Q: The target is the LPS export ABC transporter periplasmic protein LptC, from a Flavobacteriales bacterium.

Target sequence: MLRLFFILFLVSCTNNTDLVQDFVNIKLPAEEMTDAEILHTKDGKLKVKISANKITRYKEKEPNIIFSDSLMVTFYDDSSNIESILKSEKAFIDNKKNIMLATGNVILTNNINMLNSEELIWDRQKNIIYTEEKVKIQTKKELILGEGFKSNPNFTEYEITKISGIFNLNNK

Starting nanobody, numbered sequentially along the chain: EVKLVESGGGLVQPGGSLRLSCAASGSDISAFDMGWYRQTPGKQRDLVADIFSNGLMLYGDSVKGRFTISRDNTKNTVYLQMNSLKPEDTAVYYCYGYGDGEGDYWGQGTQVTVSS

Computed backbone of the complex, before any changes:
């Protein structure tokens, strides 16, 4: 409890529990923004852009961030072209765990494939997108139903844990 | 104790550019979440941009696409590059920082004025 250790020099005459509670209660309120964007760059190149109609963050160390309307995550390749897009109704970033949970009519798409699910998790440290939930994947030729999914963010390499159905699309 | 000192403010014409600097002393800010707020007279401080210790950068709607936050850990300094400035950007700009176990730190502010 590093904060408590520093506070102890200031509280020689008071109850430490009361001072810790007071310090925790002083933190800044949440900040709510409309149409804001979050950028991630690597070596000066834009790699990820995250936007939503409503973004809420708390004023704290490595704050959690809440996306409350029309989340869009754009993944870029090394040439700054759009490689894939993740959309959902809501999302939550846990900055301490380096994950994003996207929920509500979740869509992951690139030029070739479209995935639908109710939930996707983007592990930003491992750089994988996955879910244990049901998925529907539409390719050029097939509609694939399954449960469990794991992919790179650009949706070029993926696996489905349990396939429950494959349906050929019209034209062949 | 962490001390933040802003510089680079001034008077500029609409469409112009300024680069604000926030020099930190007293601790290494590479692990801090840093950012900029601005305040016009009679209004609350508004968030302009954040740069988190994990590298994410958050921009408010009014500045996205025009402002860029960055940091230089070798100089213990955070920057705000402001391009395509508008009269609505006129404000006092405050650097802030948050480090685990050290609380919030604020600079004294630097004035930016955009007028023709």
């Amino acid at each position: 409890m590093l904060r408590l250790f520093f506070i102890l020099f200031l509280v020689s005459c008071t109850n430490n529990t009361d001072l810790v509670q007071d310090f925790v209660n002083i933190k800044l309120p949440a900040e709510e923004m409309t149409d804001a964007e979050i950028l991630h760059t690597k070596d000066g190149k834009l790699k990820v852009k995250i936007s939503a109609n409503k973004i809420t963050r708390y004023k704290e160390k490595e704050p959690n961030i809440i996306f409350s309307d029309s989340l869009m995550v754009t993944f870029y390749d090394d040439s700054s072209n759009i490689e894939s897009i993740l959309k959902s109704e809501k999302a939550f970033i846990d900055n301490k765990k380096n994950i994003m949970l996207a929920t509500g009519n979740v869509i992951l798409t690139n030029n070739i494939n479209m995935l639908n699910s109710e939930e996707l998790i983007w592990d930003r440290q491992k750089n994988i997108i996955y879910t244990e939930e049901k998925v529907k994947i539409q390719t050029k030729k097939e509609l694939i139903l399954g449960e469990g999914f794991k992919s790179n963010p650009n949706f070029t390499e993926y696996e489905i844990t349990k396939i429950s159905g494959i349906f050929n699309l019209n034209n062949k | 104790e962490v001390k933040l000192v802003e510089s680079g403010g001034g008077l500029v014409q609409p469409g112009g550019s300024l680069r604000l600097s926030c020099a930190a002393s007293g601790s290494d800010i590479s692990a801090f979440d840093m950012g900029w707020y601005r305040q016009t007279p009679g209004k609350q401080r508004d968030l302009v941009a954040d740069i988190f210790s994990n590298g994410l950068m958050l921009y408010g709607d009014s500045v996205k696409g025009r402002f860029t936050i960055s940091r230089d850990n070798t100089k213990n300094t955070v920057y705000l590059q402001m391009n395509s400035l508008k009269p609505e950007d006129t404000a006092v700009y405050y650097c802030y920082g948050y480090g685990d176990g050290e609380g919030d730190y604020w600079g004294q502010g630097t004035q930016v004025t955009v007028s023709s």

A: All structures and outcomes here come from computational prediction, not from experiment.

Q: What does D33->F/D50->E do?

A: Binder D33, in CDR1, hydrogen-bonds to the backbone of target E62, and D50, in CDR2, forms a salt bridge with target R57. The pair of swaps is predicted to be very harmful, so the starting design remains the reference, the best so far. No reliable binding mode emerges. Phenylalanine cannot make that hydrogen bond and glutamate may overreach the arginine, but their effects can't be separated.

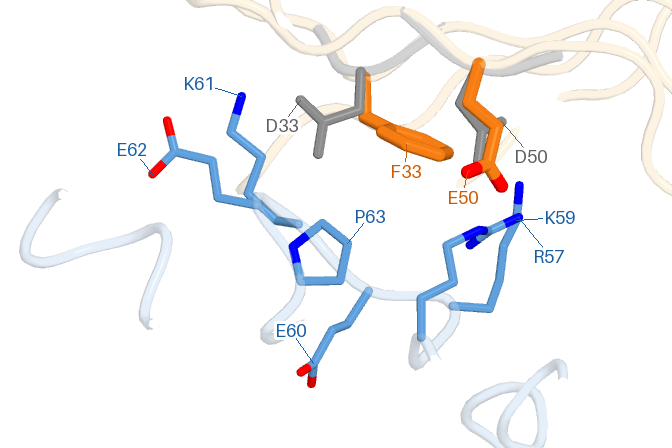
D33->F/D50->E laid onto the reference pose near target R57 and E62, with old side chains gray, new ones orange and target residues blue. Each close-up shows one of several predicted models, with close polar atoms joined by dashes; some don't hold up in repeat predictions, and the text doesn't count them.

Q: What about D100->H, in CDR3?

A: Binder D100 rests against target K61. Histidine is predicted to destabilize the complex severely, leaving its geometry uncertain. Losing a negative charge beside the lysine is a plausible cause.

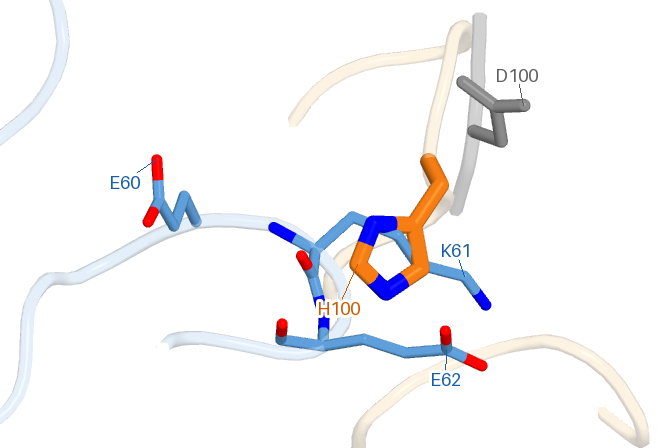
D100->H overlaid on the reference pose, with target E60, K61 and E62.

Q: And F32->I, in CDR1?

A: Binder F32 has no consistent contact with the target. The swap is predicted to be beneficial, and this variant becomes the reference. Isoleucine makes no lasting contact either, so the contacts don't explain the gain; it may affect how the loop sits.

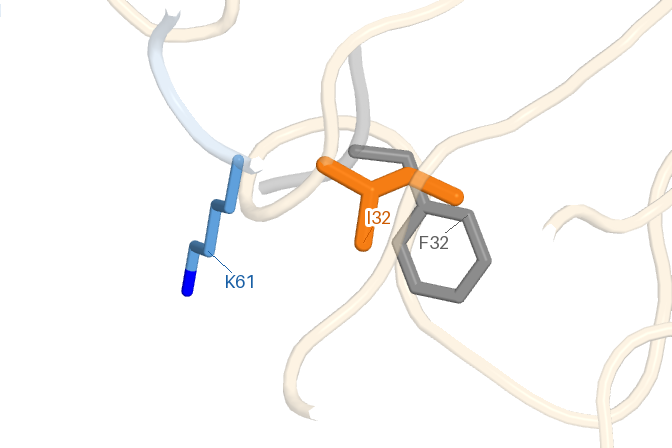
F32->I, shown with target K61.

Q: With I32 in place, how does L58->M fare?

A: L58, in the binder's CDR2, lies against target M33 and I38. Methionine is predicted to be harmful, so leucine stays. The new side chain keeps those partners and reaches target I55, while binder D33 gains contact with target K61. Extra contacts need not mean a better fit: perhaps branched leucine suits this hydrophobic patch better than a flexible chain.

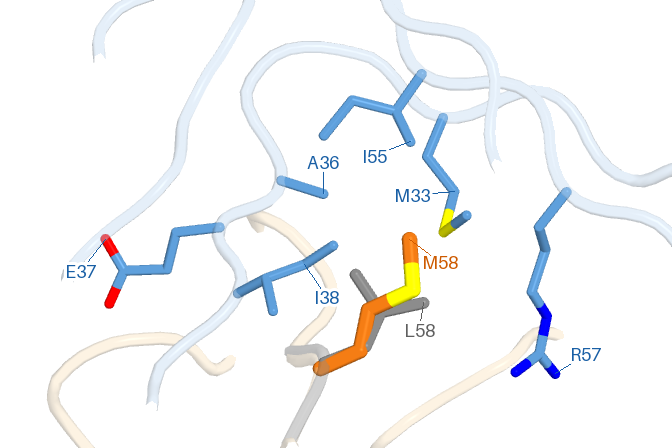
L58->M among target M33, I38 and I55.

Q: What happens with F52->E/N54->D, in CDR2?

A: Binder F52 touches target R57, P63 and I65, and binder N54 hydrogen-bonds to target N95. This variant is predicted to be strongly deleterious and has no dependable pose. Burying a charge against proline and isoleucine is probably costly, though either swap could be responsible.

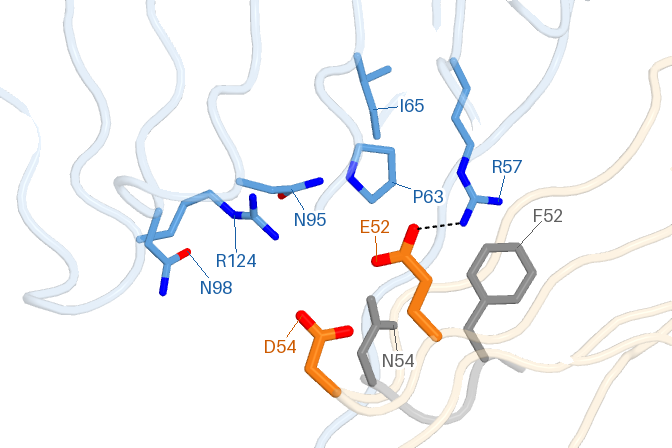
F52->E/N54->D with target R57, P63, I65 and N95.

Q: What does L56->A do in the same loop?

A: Binder L56 nestles against target I38, H40 and R124. Alanine is predicted to be very harmful. The binder can no longer be placed with confidence, possibly because a methyl group is too small to fill the space leucine occupies.

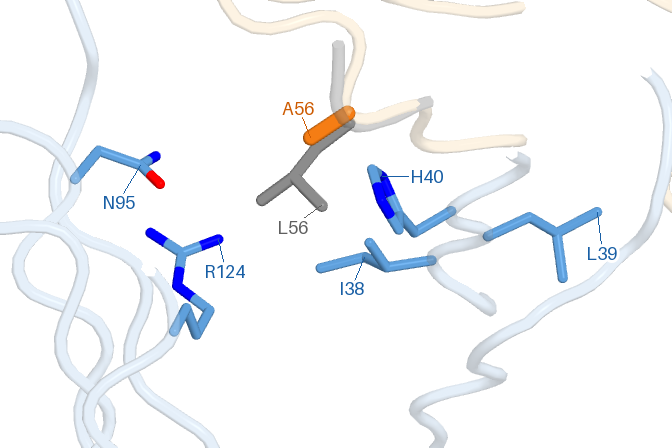
L56->A superimposed on the reference pose beside target I38, H40 and R124.

Q: And L56->K?

A: This replaces the same leucine against target I38, H40 and R124. It too is predicted to destabilize the complex greatly, with no clear docking arrangement. Lysine has length but brings a positive charge near the arginine. Together, these swaps suggest the site needs nonpolar bulk.

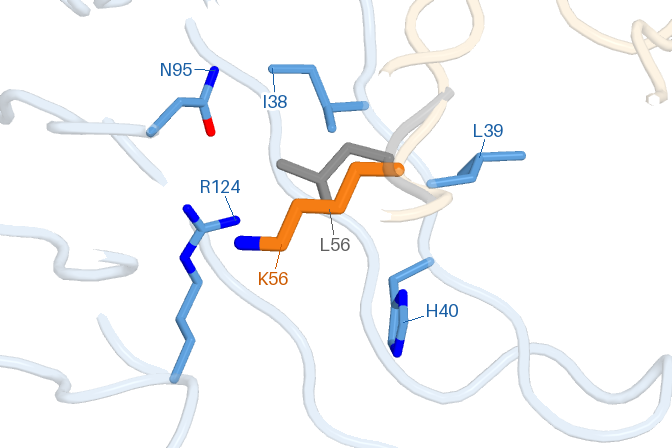
L56->K laid onto the reference pose beside target I38, H40 and R124.

Q: How about L58->D/Y98->Q?

A: Binder L58 covers target M33 and I38, while Y98, in CDR3, lies along target K59, E60 and K61. The combination is predicted to be highly deleterious, and no trustworthy pose results. Aspartate on a hydrophobic patch is a likely problem, but the glutamine may contribute.

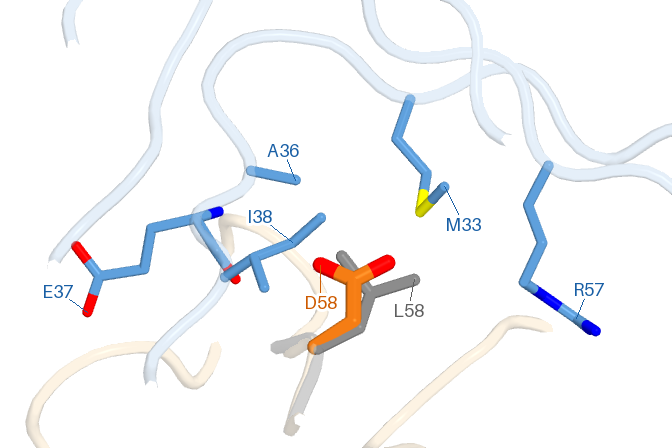
L58->D overlaid on the reference pose, with target M33, I38 and R57.

Q: What about Y98->I alone?

A: The binder again gives up the tyrosine lying along target K59, E60 and K61. Isoleucine is predicted to stabilize the complex and joins I32 in the reference. It touches the same residues, and binder D33 now also leans on target K61. A compact aliphatic group may let this target loop settle more snugly.

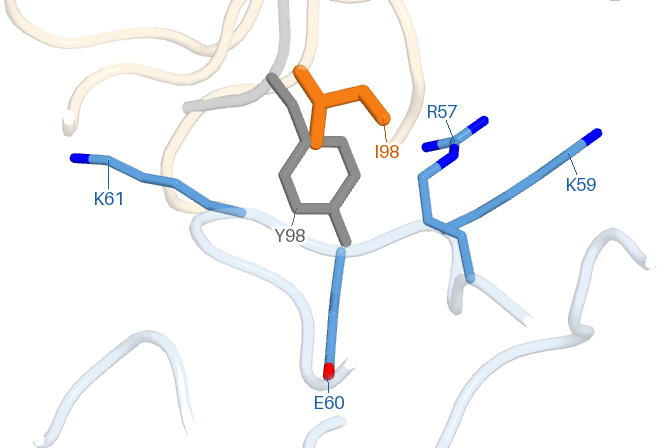
Y98->I beside target K59, E60 and K61.

Q: What comes of F52->M/S53->T?

A: In the current reference, binder F52 contacts target R57 and P63, and its CDR2 neighbor S53 hydrogen-bonds to target E62. Together the swaps are predicted to be helpful, and both are carried forward. M52 sits against target P63 and I65, and T53 keeps the bond to E62, although the binder's framework Y37 loses its hydrogen bond to target R57. Methionine may mold better to the nonpolar surface, or threonine may steady the loop; neither can take sole credit.

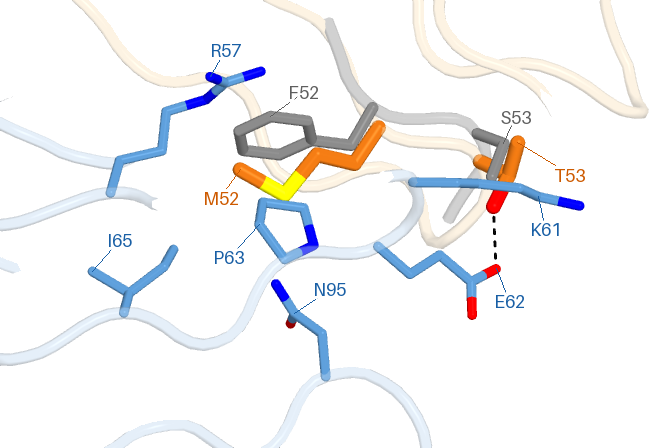
F52->M/S53->T with target R57, E62, P63 and I65.

Q: And A31->S, in CDR1?

A: Binder A31 hydrogen-bonds through its backbone to target K61. Serine is predicted to be neutral, so the reference keeps alanine. The bond persists, presumably because it doesn't depend on the side chain.

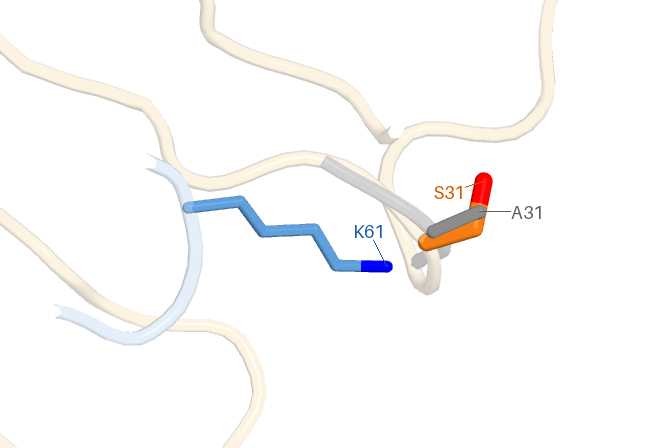
A31->S next to target K61.

Q: What does L58->H do?

A: Binder L58 now touches target M33, I38 and R57. Histidine is predicted to be very harmful, leaving no convincing binding mode. A polar ring probably fits this patch poorly, and since methionine also falls short, shape seems to matter along with hydrophobicity.

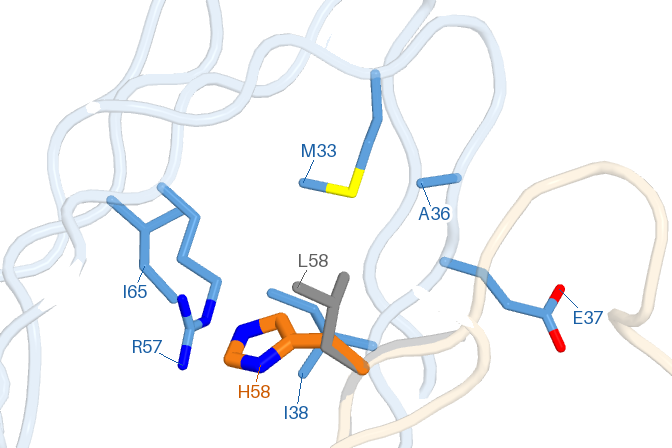
L58->H superimposed on the reference pose near target M33, I38 and R57.

Q: How does D100->Y fare?

A: In this reference, binder D100 both rests on target K61 and forms a salt bridge with it. Tyrosine is predicted to destabilize the complex sharply, and the binder's placement becomes uncertain. As with histidine here, the missing negative charge is a likely reason, though a bulky ring may also be hard to accommodate.

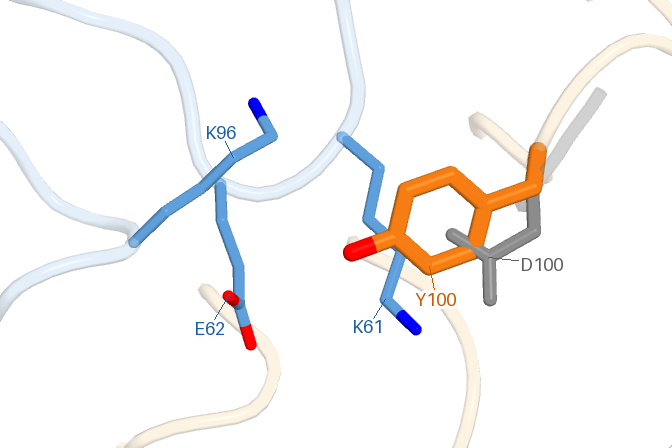
D100->Y laid onto the reference pose, with target K61, E62 and K96.

Q: What about M57->T, in CDR2?

A: Binder M57 pairs backbone to backbone with target L39, and its side chain lies across target L39 and T41. The swap is predicted to be strongly deleterious. Threonine keeps the pairing and adds a hydrogen bond to the L39 backbone, but the packing disappears. The new bond apparently cannot replace that nonpolar coverage.

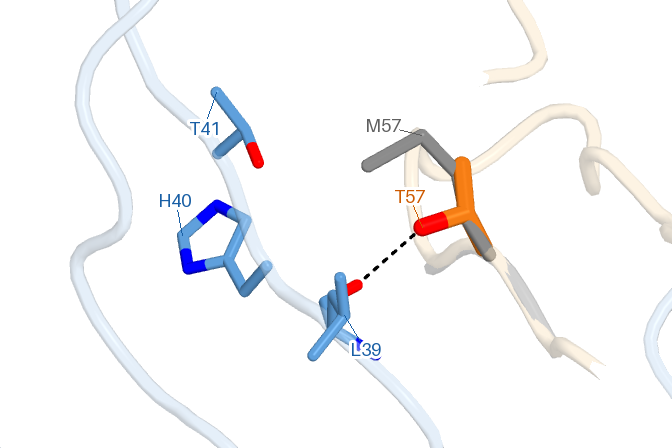
M57->T alongside target L39, H40 and T41.

Q: And L56->H/L58->V?

A: Binder L56 meets target I38, H40 and R124, and binder L58 meets target M33, I38 and R57. Changing both is predicted to be very harmful. The binder adopts a different pose, with H56 just grazing target M114 and V58 against target Q138. The leucines probably anchor the original arrangement, though this variant doesn't separate their roles.

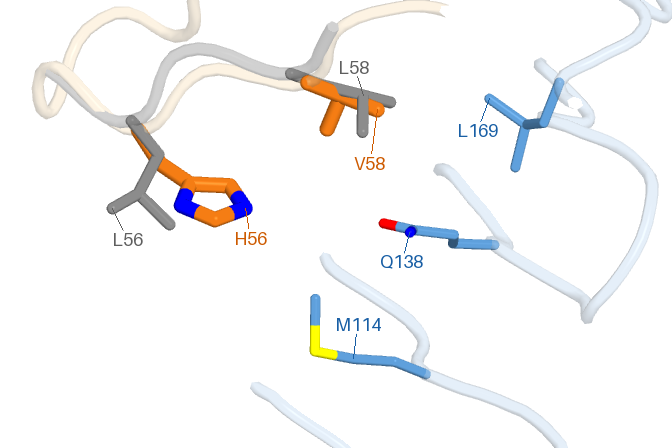
L56->H/L58->V with the old binder laid onto the new pose, near target M114, Q138 and L169.

Q: Which design comes out best overall?

A: The one carrying F32->I/F52->M/S53->T/Y98->I. Together these swaps are predicted to be strongly beneficial relative to the start, and the interface is modelled with confidence.

Its sequence: EVKLVESGGGLVQPGGSLRLSCAASGSDISAIDMGWYRQTPGKQRDLVADIMTNGLMLYGDSVKGRFTISRDNTKNTVYLQMNSLKPEDTAVYYCYGIGDGEGDYWGQGTQVTVSS

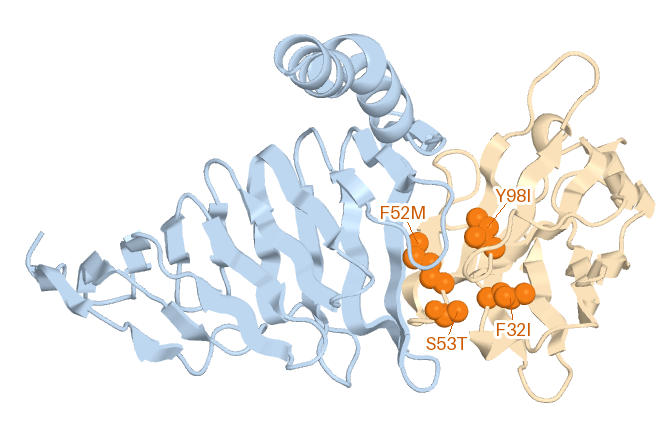
The whole final complex, with the target pale blue, the binder pale orange and the side chains changed from the start as orange spheres.

Q: What does this target want from a binder?

A: The predictions favor a CDR2 that runs along the target's strand, with binder M57 and Y59 pairing through their backbones with target L39 and E37. Around that pairing they favor nonpolar bulk: leucines at binder 56 and 58 against target I38 and its neighbors, and methionine at 57 over target L39 and T41. Binder M52 with T53 is preferred as a pair, covering target P63 and I65 and bonding to E62.

At the target's K59 to K61 loop, they favor isoleucine over tyrosine at binder 98, and aspartate at 100. Isoleucine is also preferred at binder 32, without steady contact. The best design retains binder D33, D50 and N54 as polar partners for target E62, R57 and N95, though no variant changes any of them alone.

The predictions argue against shrinking or charging the hydrophobic side chains of CDR2, exchanging their packing for a hydrogen bond, or replacing binder D100 with an aromatic residue.